# Binding a Streptomyces zinc-finger domain protein with a strand and a helix

The starting design was an 88-residue minibinder that laid its second strand alongside a strand of the target and rested its first helix on the neighboring surface. The target was a transcription factor zinc-finger domain-containing protein from Streptomyces, or possibly one domain of it.

Target sequence: MSQTPDFLDGNAAAGELQSVFGTDMTMASGRCRGCDEEMVLAQAHAYLGGPGMVLRCPGCEGVLMRLVRSPSQMWLDAGGLAYVQMPVPA

Starting design: SYLRGILHGGYLTLYFDENAPPNPSNASLRQKRAAVRIIGNMIKNMFPGDKEAKKEVEKIVEEAEKDPDFDIEEVFEKLRKIWEKARN

Predicted complex (target, then binder):
């Protein structure tokens, strides 16, 4: 594909991930269930649209995560991720 | 759906299905408390309108902060049950 929709840079993507996980996600990784590739989650392709965000695997473009947010509620589907891994302070 | 945390080698791994590996745990008290806080915050952020879930999570996290001998697998299971209930 010669053009793709704009996606968030890594800092903005990490900020959206922090709003879900409640911790710094800049070094967090995840594994794509579709292609089995592990990546830094903030480097996955994050697209904001309407009230939500879709995170796509940078290798296979499969959906990793969908977040829908309103002032009163949030809904998260992480079904495209086998796991998310993050460092914890020593 | 399913939520399981595994704390190993200075990393917290969250699994969202039943395929989580066996759970070897070798972590410091500080790491255990950090992992409990992270999962607790995640649950509260995912269900911001659920005041009962928030209260339950905060109680569990506070108890872990006060008890240096808490059983992390027991606490993870309590948090998982809150998450499952809040989803419904």
């Amino acid at each position: 594909m010669s053009q793709t929709p704009d996606f968030l840079d890594g800092n903005a993507a990490a900020g959206e991930l922090q709003s879900v996980f409640g911790t710094d996600m800049t070094m967090a990784s995840g594994r794509c269930r579709g292609c089995d590739e592990e990546m830094v989650l903030a480097q996955a392709h994050a697209y904001l649209g309407g009230p939500g965000m879709v995170l796509r695997c940078p290798g296979c473009e499969g959906v990793l995560m969908r977040l829908v947010r309103s002032p009163s509620q949030m809904w998260l589907d992480a079904g495209g991720l086998a796991y998310v891994q993050m460092p914890v302070p020593a | 759906s399913y939520l399981r945390g595994i704390l190993h080698g200075g990393y917290l791994t969250l699994y969202f299905d039943e395929n989580a590996p066996p759970n070897p745990s070798n972590a410091s008290l500080r790491q255990k408390r950090a992992a409990v806080r992270i999962i607790g915050n995640m649950i509260k952020n995912m269900f911001p309108g659920d005041k009962e879930a928030k209260k339950e999570v905060e109680k569990i996290v506070e108890e872990a902060e006060k008890d240096p001998d808490f059983d992390i697998e027991e606490v993870f299971e309590k948090l998982r049950k809150i998450w499952e209930k809040a989803r419904n």

All structures and binding outcomes here were computed predictions, not laboratory measurements.

Binder Gly10, Leu12 and Leu14 made backbone hydrogen bonds with target Val88, Met86 and Val84, respectively. From the helix, binder Ile38 and Met42 reached target Thr23 and Phe21. Each variant was built on and compared with the working design, meaning the best one so far.

## The paired strand and its entry loop

L12K put a lysine in place of the binder leucine that lay against target Met86. Summary for L12K: a large predicted setback. The variant had no reliable pose, probably because a charge was hard to accommodate beside that nonpolar methionine.

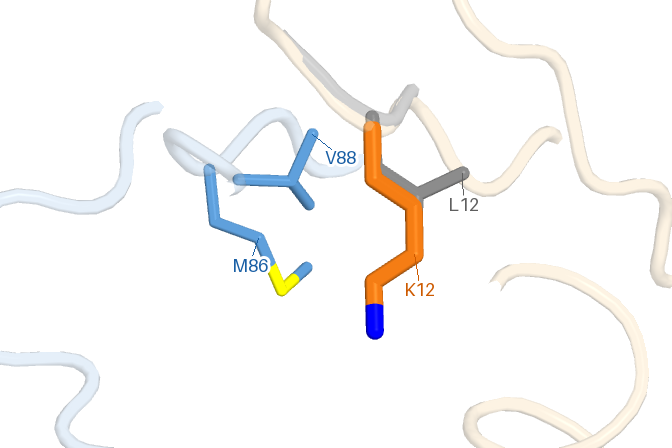
L12K near target Met86 and Val88, with the old side chain gray, the new one orange and target residues blue. Only one of the repeated predictions is pictured each time, with dashes for its possible hydrogen bonds; some don't hold up in repeat predictions, and the text doesn't count them.

G10A added a methyl group to the loop glycine whose backbone bonded to target Val88. The G10A variant was predicted to bind the target far worse. It could not be placed with confidence. The loop may have needed glycine's small size or its unusual backbone freedom.

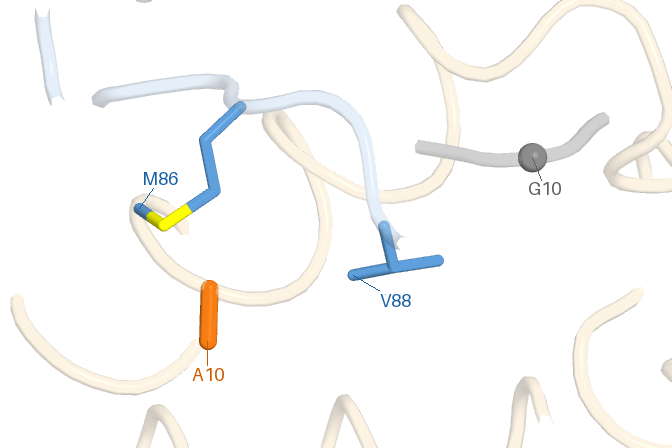
G10A laid onto the earlier design's pose, beside target Met86 and Val88.

## The helix and the flanking loops

I38L and N45S changed the helix where the isoleucine touched target Thr23 and the asparagine hydrogen-bonded to the backbone of target Ser19. The short version for this pair: likely no change in binding. Binder Leu38 kept target Thr23 and added Pro89, while binder Ser45 only grazed the surface and contacts with target Val88 and Ala90 were lost elsewhere. Gains and losses may have cancelled, and neither swap was kept.

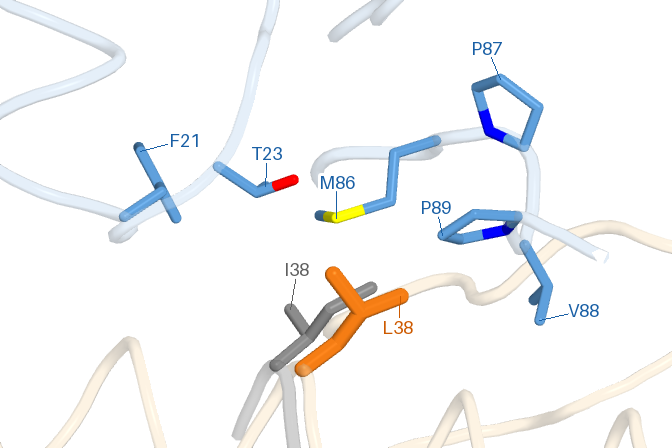
I38L among target Phe21, Thr23, Met86 and Pro89.

D17K reversed the charge of an aspartate salt-bridged to target Arg33, and R30Q replaced an arginine that touched target Ala90 and bonded to its backbone. Summary for the two: a neutral change in the prediction. Binder Lys17 met target Gly79, binder Gln30 stayed against target Ala90, and binder Phe16 picked up target Phe21. Neither original polar link seemed essential, and the starting design stood.

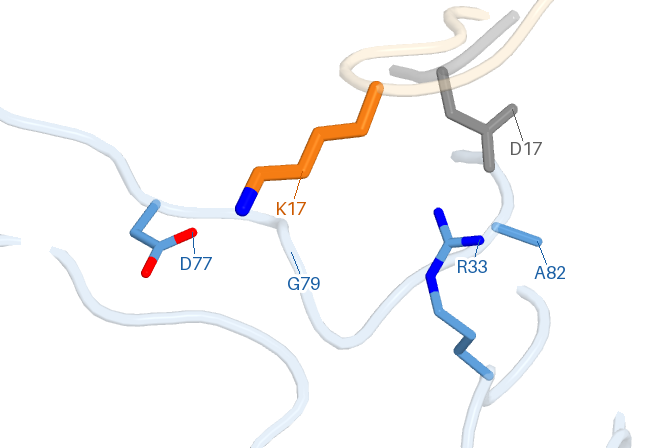
D17K with target Arg33, Asp77, Gly79 and Ala82.

N45Y put an aromatic ring where the binder asparagine had bonded to target Ser19. The N45Y variant was predicted to bind better and became the working design. Tyr45 lay against target Ser19, Val20 and Met74 and made a backbone hydrogen bond with target Leu76. Elsewhere, binder Leu14 traded packing on target Phe21 for Val84, binder Phe16 gained target Arg33 and Leu81, and binder Met46 lost target Met74. The ring probably covered a largely nonpolar patch that asparagine and serine were too small to fill.

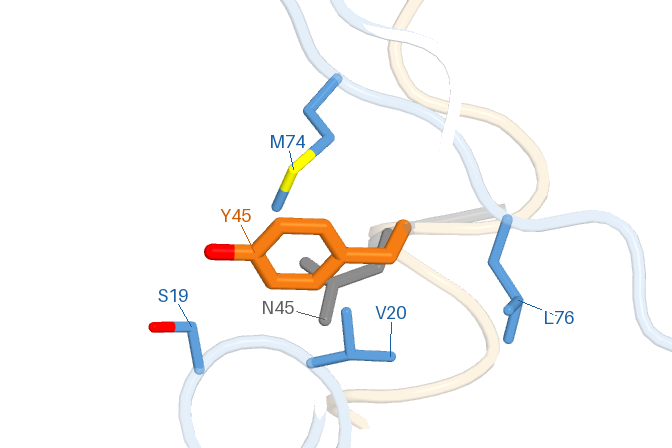
N45Y with target Ser19, Val20, Met74 and Leu76, the old binder laid onto the new pose.

D17F removed the partner of target Arg33, while P48N replaced a loop proline resting on target Gln73 and Trp75. The short version: binding was expected to be far worse. No dependable pose emerged. Position 17 had tolerated lysine, so the salt bridge alone seemed an unlikely explanation, but either the new ring or the missing proline could have been responsible.

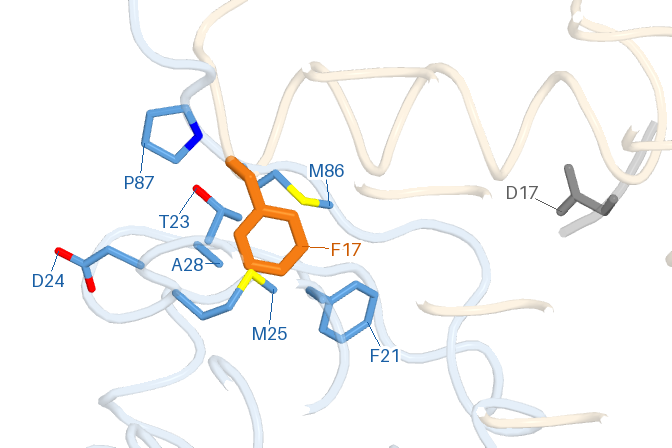
D17F laid onto the earlier design's pose, with target Phe21, Thr23, Asp24 and Met25 among the residues drawn.

## Along the paired strand

Y15D and F16I removed adjacent binder rings. Tyr15 had leaned on target Tyr83, while Phe16 had touched target Leu81, Tyr83 and Val84 and bonded through its backbone to Arg33 and Ala82. Summary for the pair: a predicted setback. Binder Asp15 hardly reached the target, and Ile16 retained only the bond to target Ala82, although binder Gln31 gained one to target Val88. Lost aromatic packing was the likely cost, with each swap's share unknown.

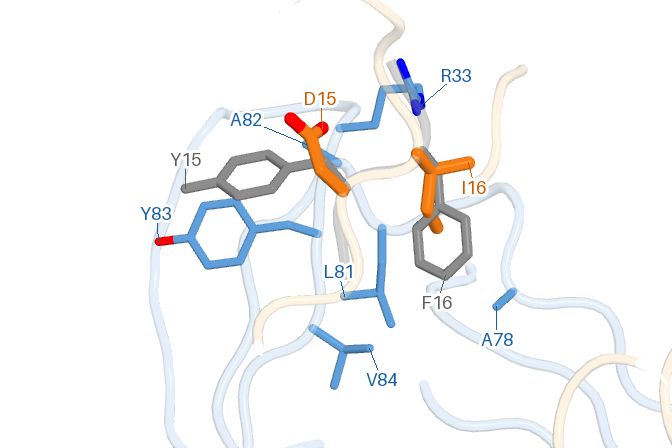
Y15D and F16I near target Arg33, Leu81, Ala82, Tyr83 and Val84.

L12I moved the branch point of the side chain facing target Met86. The L12I variant was predicted to bind about as well, and was not adopted. Both the packing and the backbone bond to Met86 survived, though binder Tyr45 lost target Ser19. Either aliphatic shape apparently served.

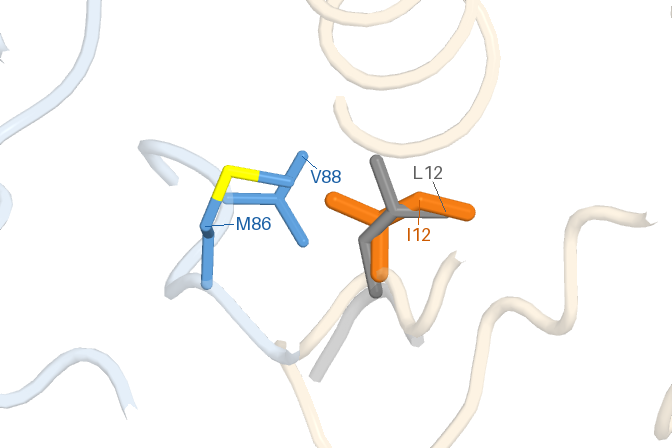
L12I beside target Met86 and Val88.

Y15F took the hydroxyl off the ring touching target Tyr83, and Q31K replaced a helix glutamine lying against target Val88. The short version: no expected change, so neither was carried forward. Both new residues kept those partners, while binder Asp17 lost its salt bridge. The hydroxyl at position 15 looked dispensable.

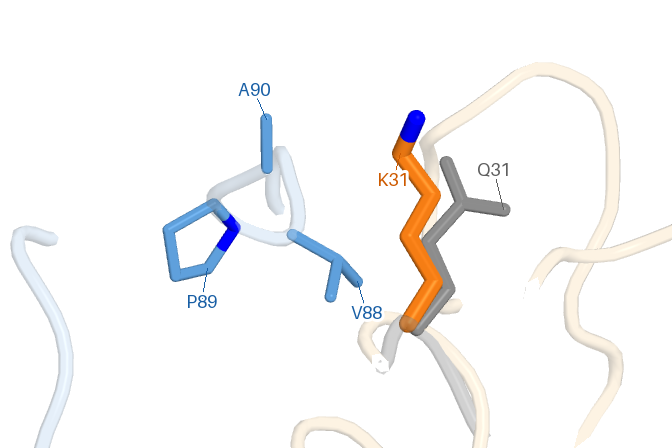
Q31K with target Val88, Pro89 and Ala90.

L12N offered target Met86 an amide of roughly the size of the leucine it had touched. Summary for L12N: a large computed setback, with no trustworthy pose. Taken with lysine and isoleucine, this suggested that the site needed a nonpolar side chain and that even uncharged polarity was costly.

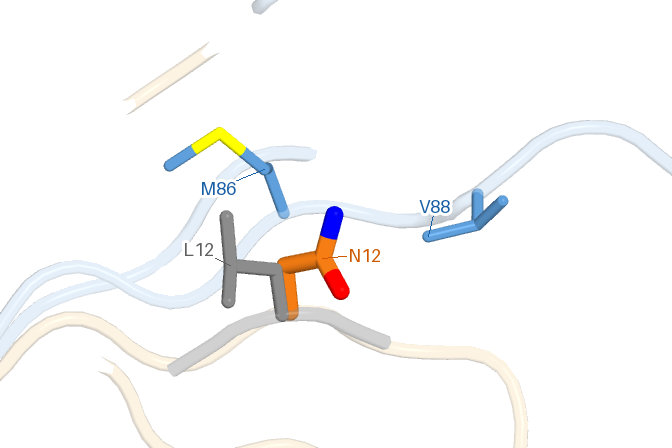
L12N beside target Met86 and Val88.

G10Y placed a bulky ring on the glycine paired with target Val88. The G10Y variant was modelled as binding far worse, and its placement was uncertain. Since alanine had fared similarly, any side chain here probably disturbed the entry into the strand.

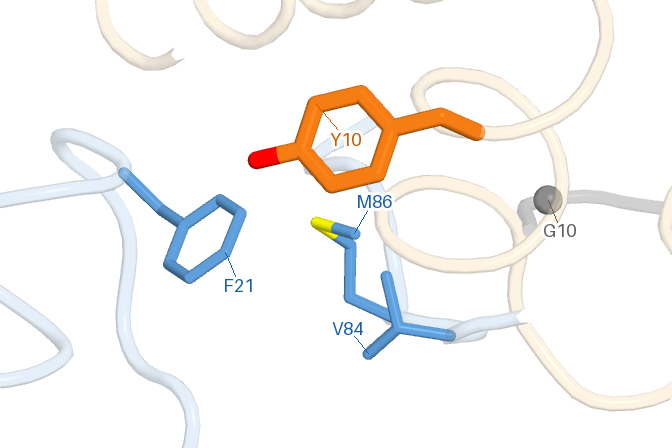
G10Y laid onto the earlier design's pose, with target Phe21, Val84 and Met86.

Y11F removed the hydroxyl from the binder tyrosine spanning target Gln85, Met86 and Pro87. The short version for Y11F: better predicted binding, and it joined N45Y in the working design. Phe11 touched the same residues, so the contacts did not explain the gain. A less polar ring may simply have suited that surface.

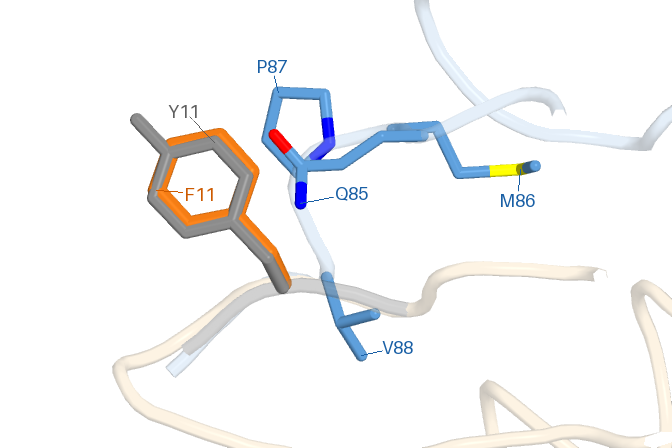
Y11F over target Gln85, Met86, Pro87 and Val88.

F11W enlarged that same ring over target Gln85, Met86 and Pro87. Summary for F11W: a neutral change, as computed. Tryptophan found no new partners, suggesting room for extra bulk but little reward, and binder Phe11 stayed.

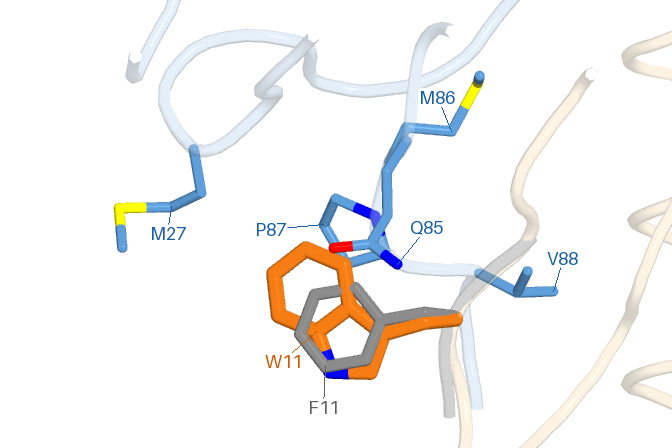
F11W with target Met27 and Gln85 through Val88.

## Around target Phe21 and Val84

M42K put a charge in place of the helix methionine resting on target Phe21. The M42K variant was predicted to bind far worse and gave no convincing pose. Lysine is similar in length to methionine, so the likely penalty was burying its charged tip in a hydrophobic contact.

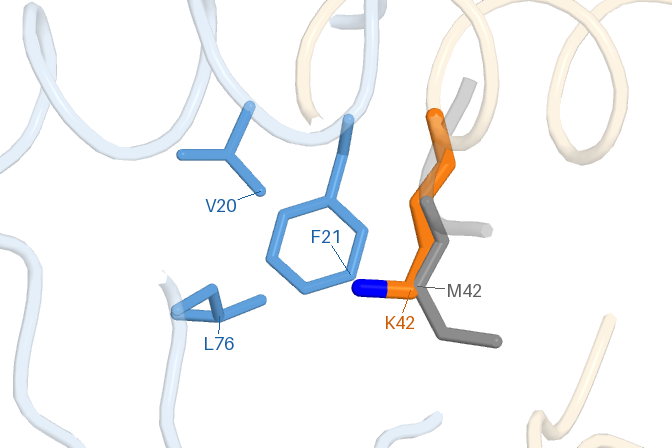
M42K near target Val20, Phe21 and Leu76.

L14F enlarged the strand leucine seated against target Val84 and Met86. The short version for L14F: much worse expected binding. The ring kept those contacts and added target Phe21, but binder Tyr45 and Met46 lost their backbone bonds to target Leu76 and Trp75. The extra bulk may have nudged that end of the helix away.

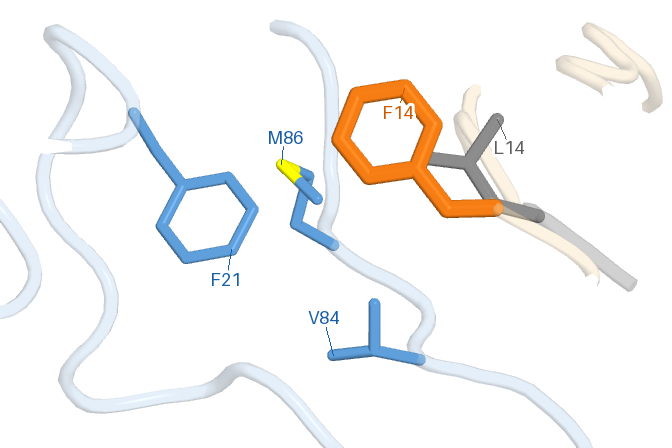
L14F among target Phe21, Val84 and Met86.

F16L replaced the ring covering target Leu81 through Val84, and N41S shortened a helix asparagine that only brushed target Val20, Phe21 and Gly22. Summary for these swaps: a modelled setback. Binder Leu16 kept the backbone bond to target Ala82 but packed only against Leu81, while binder Ser41 bonded to the backbone of target Val20. As with isoleucine, losing the ring was a plausible cause, although neither variant isolated it.

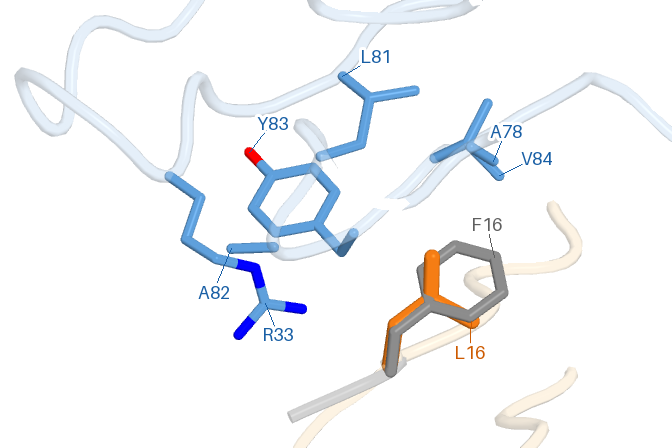
F16L near target Arg33, Ala78 and Leu81 through Val84.

N41M put a longer, nonpolar side chain at that light contact with target Val20, Phe21 and Gly22. The N41M variant was predicted to bind far worse. Met41 settled against target Phe21 and Gly22, but binder Leu12 and Ile38 both lost target Met86. As with L14F, a local gain seemed to unseat contacts elsewhere.

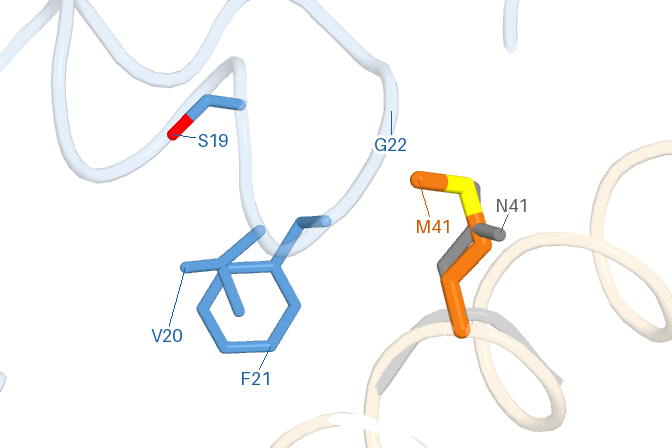
N41M beside target Ser19, Val20, Phe21 and Gly22.

## The edge by target Pro89 and Ala90

N23S changed a binder loop residue with no consistent target contact, and R30E reversed the charge of the arginine bonded to target Ala90. The short version: better predicted binding, and both swaps were kept. Binder Ser23 still had no steady partner, and Glu30 only skimmed target Pro89 and Ala90, but binder Asp17 and Ala34 gained packing against target Ala82 and Pro89, respectively. The binder may have settled differently, though neither swap could be credited alone.

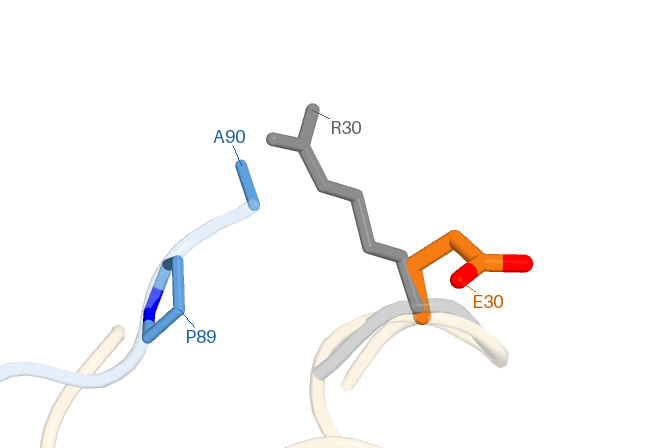
R30E near target Pro89 and Ala90.

## The whole interface

The best design carried Y11F, N23S, R30E and N45Y. It was predicted to bind far better than the start, with a confidently modelled interface.

Final design: SYLRGILHGGFLTLYFDENAPPSPSNASLEQKRAAVRIIGNMIKYMFPGDKEAKKEVEKIVEEAEKDPDFDIEEVFEKLRKIWEKARN

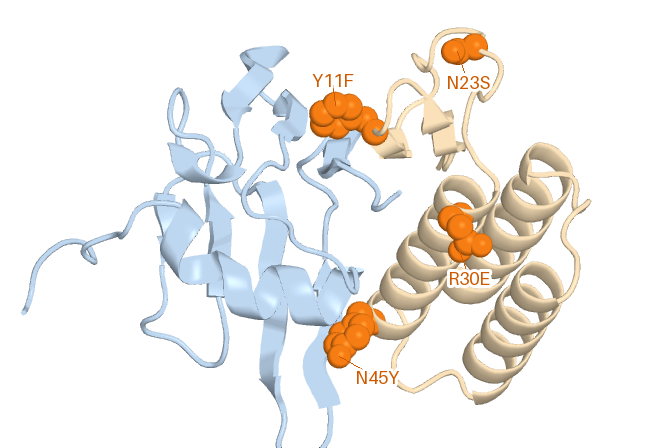
The final complex, with the target pale blue, the binder pale orange and the side chains changed by Y11F, N23S, R30E and N45Y as orange spheres.

The predictions favored a binder whose backbone paired with target Val84, Met86 and Val88. Along that stretch, the binder did best with glycine at 10, phenylalanine or tryptophan at 11, leucine or isoleucine at 12, and leucine at 14. Aromatic rings at 15 and 16 also looked useful, on the evidence of paired swaps. In the helix, the predictions favored Met42 against target Phe21 and Tyr45 across target Ser19, Val20 and Met74.

The salt bridge to target Arg33 and the hydrogen bond to target Ala90 appeared expendable. The binder changes to avoid were a side chain at 10, polarity at 12, charge at 42, and extra bulk at 14 or 41, where new local contacts came with losses elsewhere in the interface.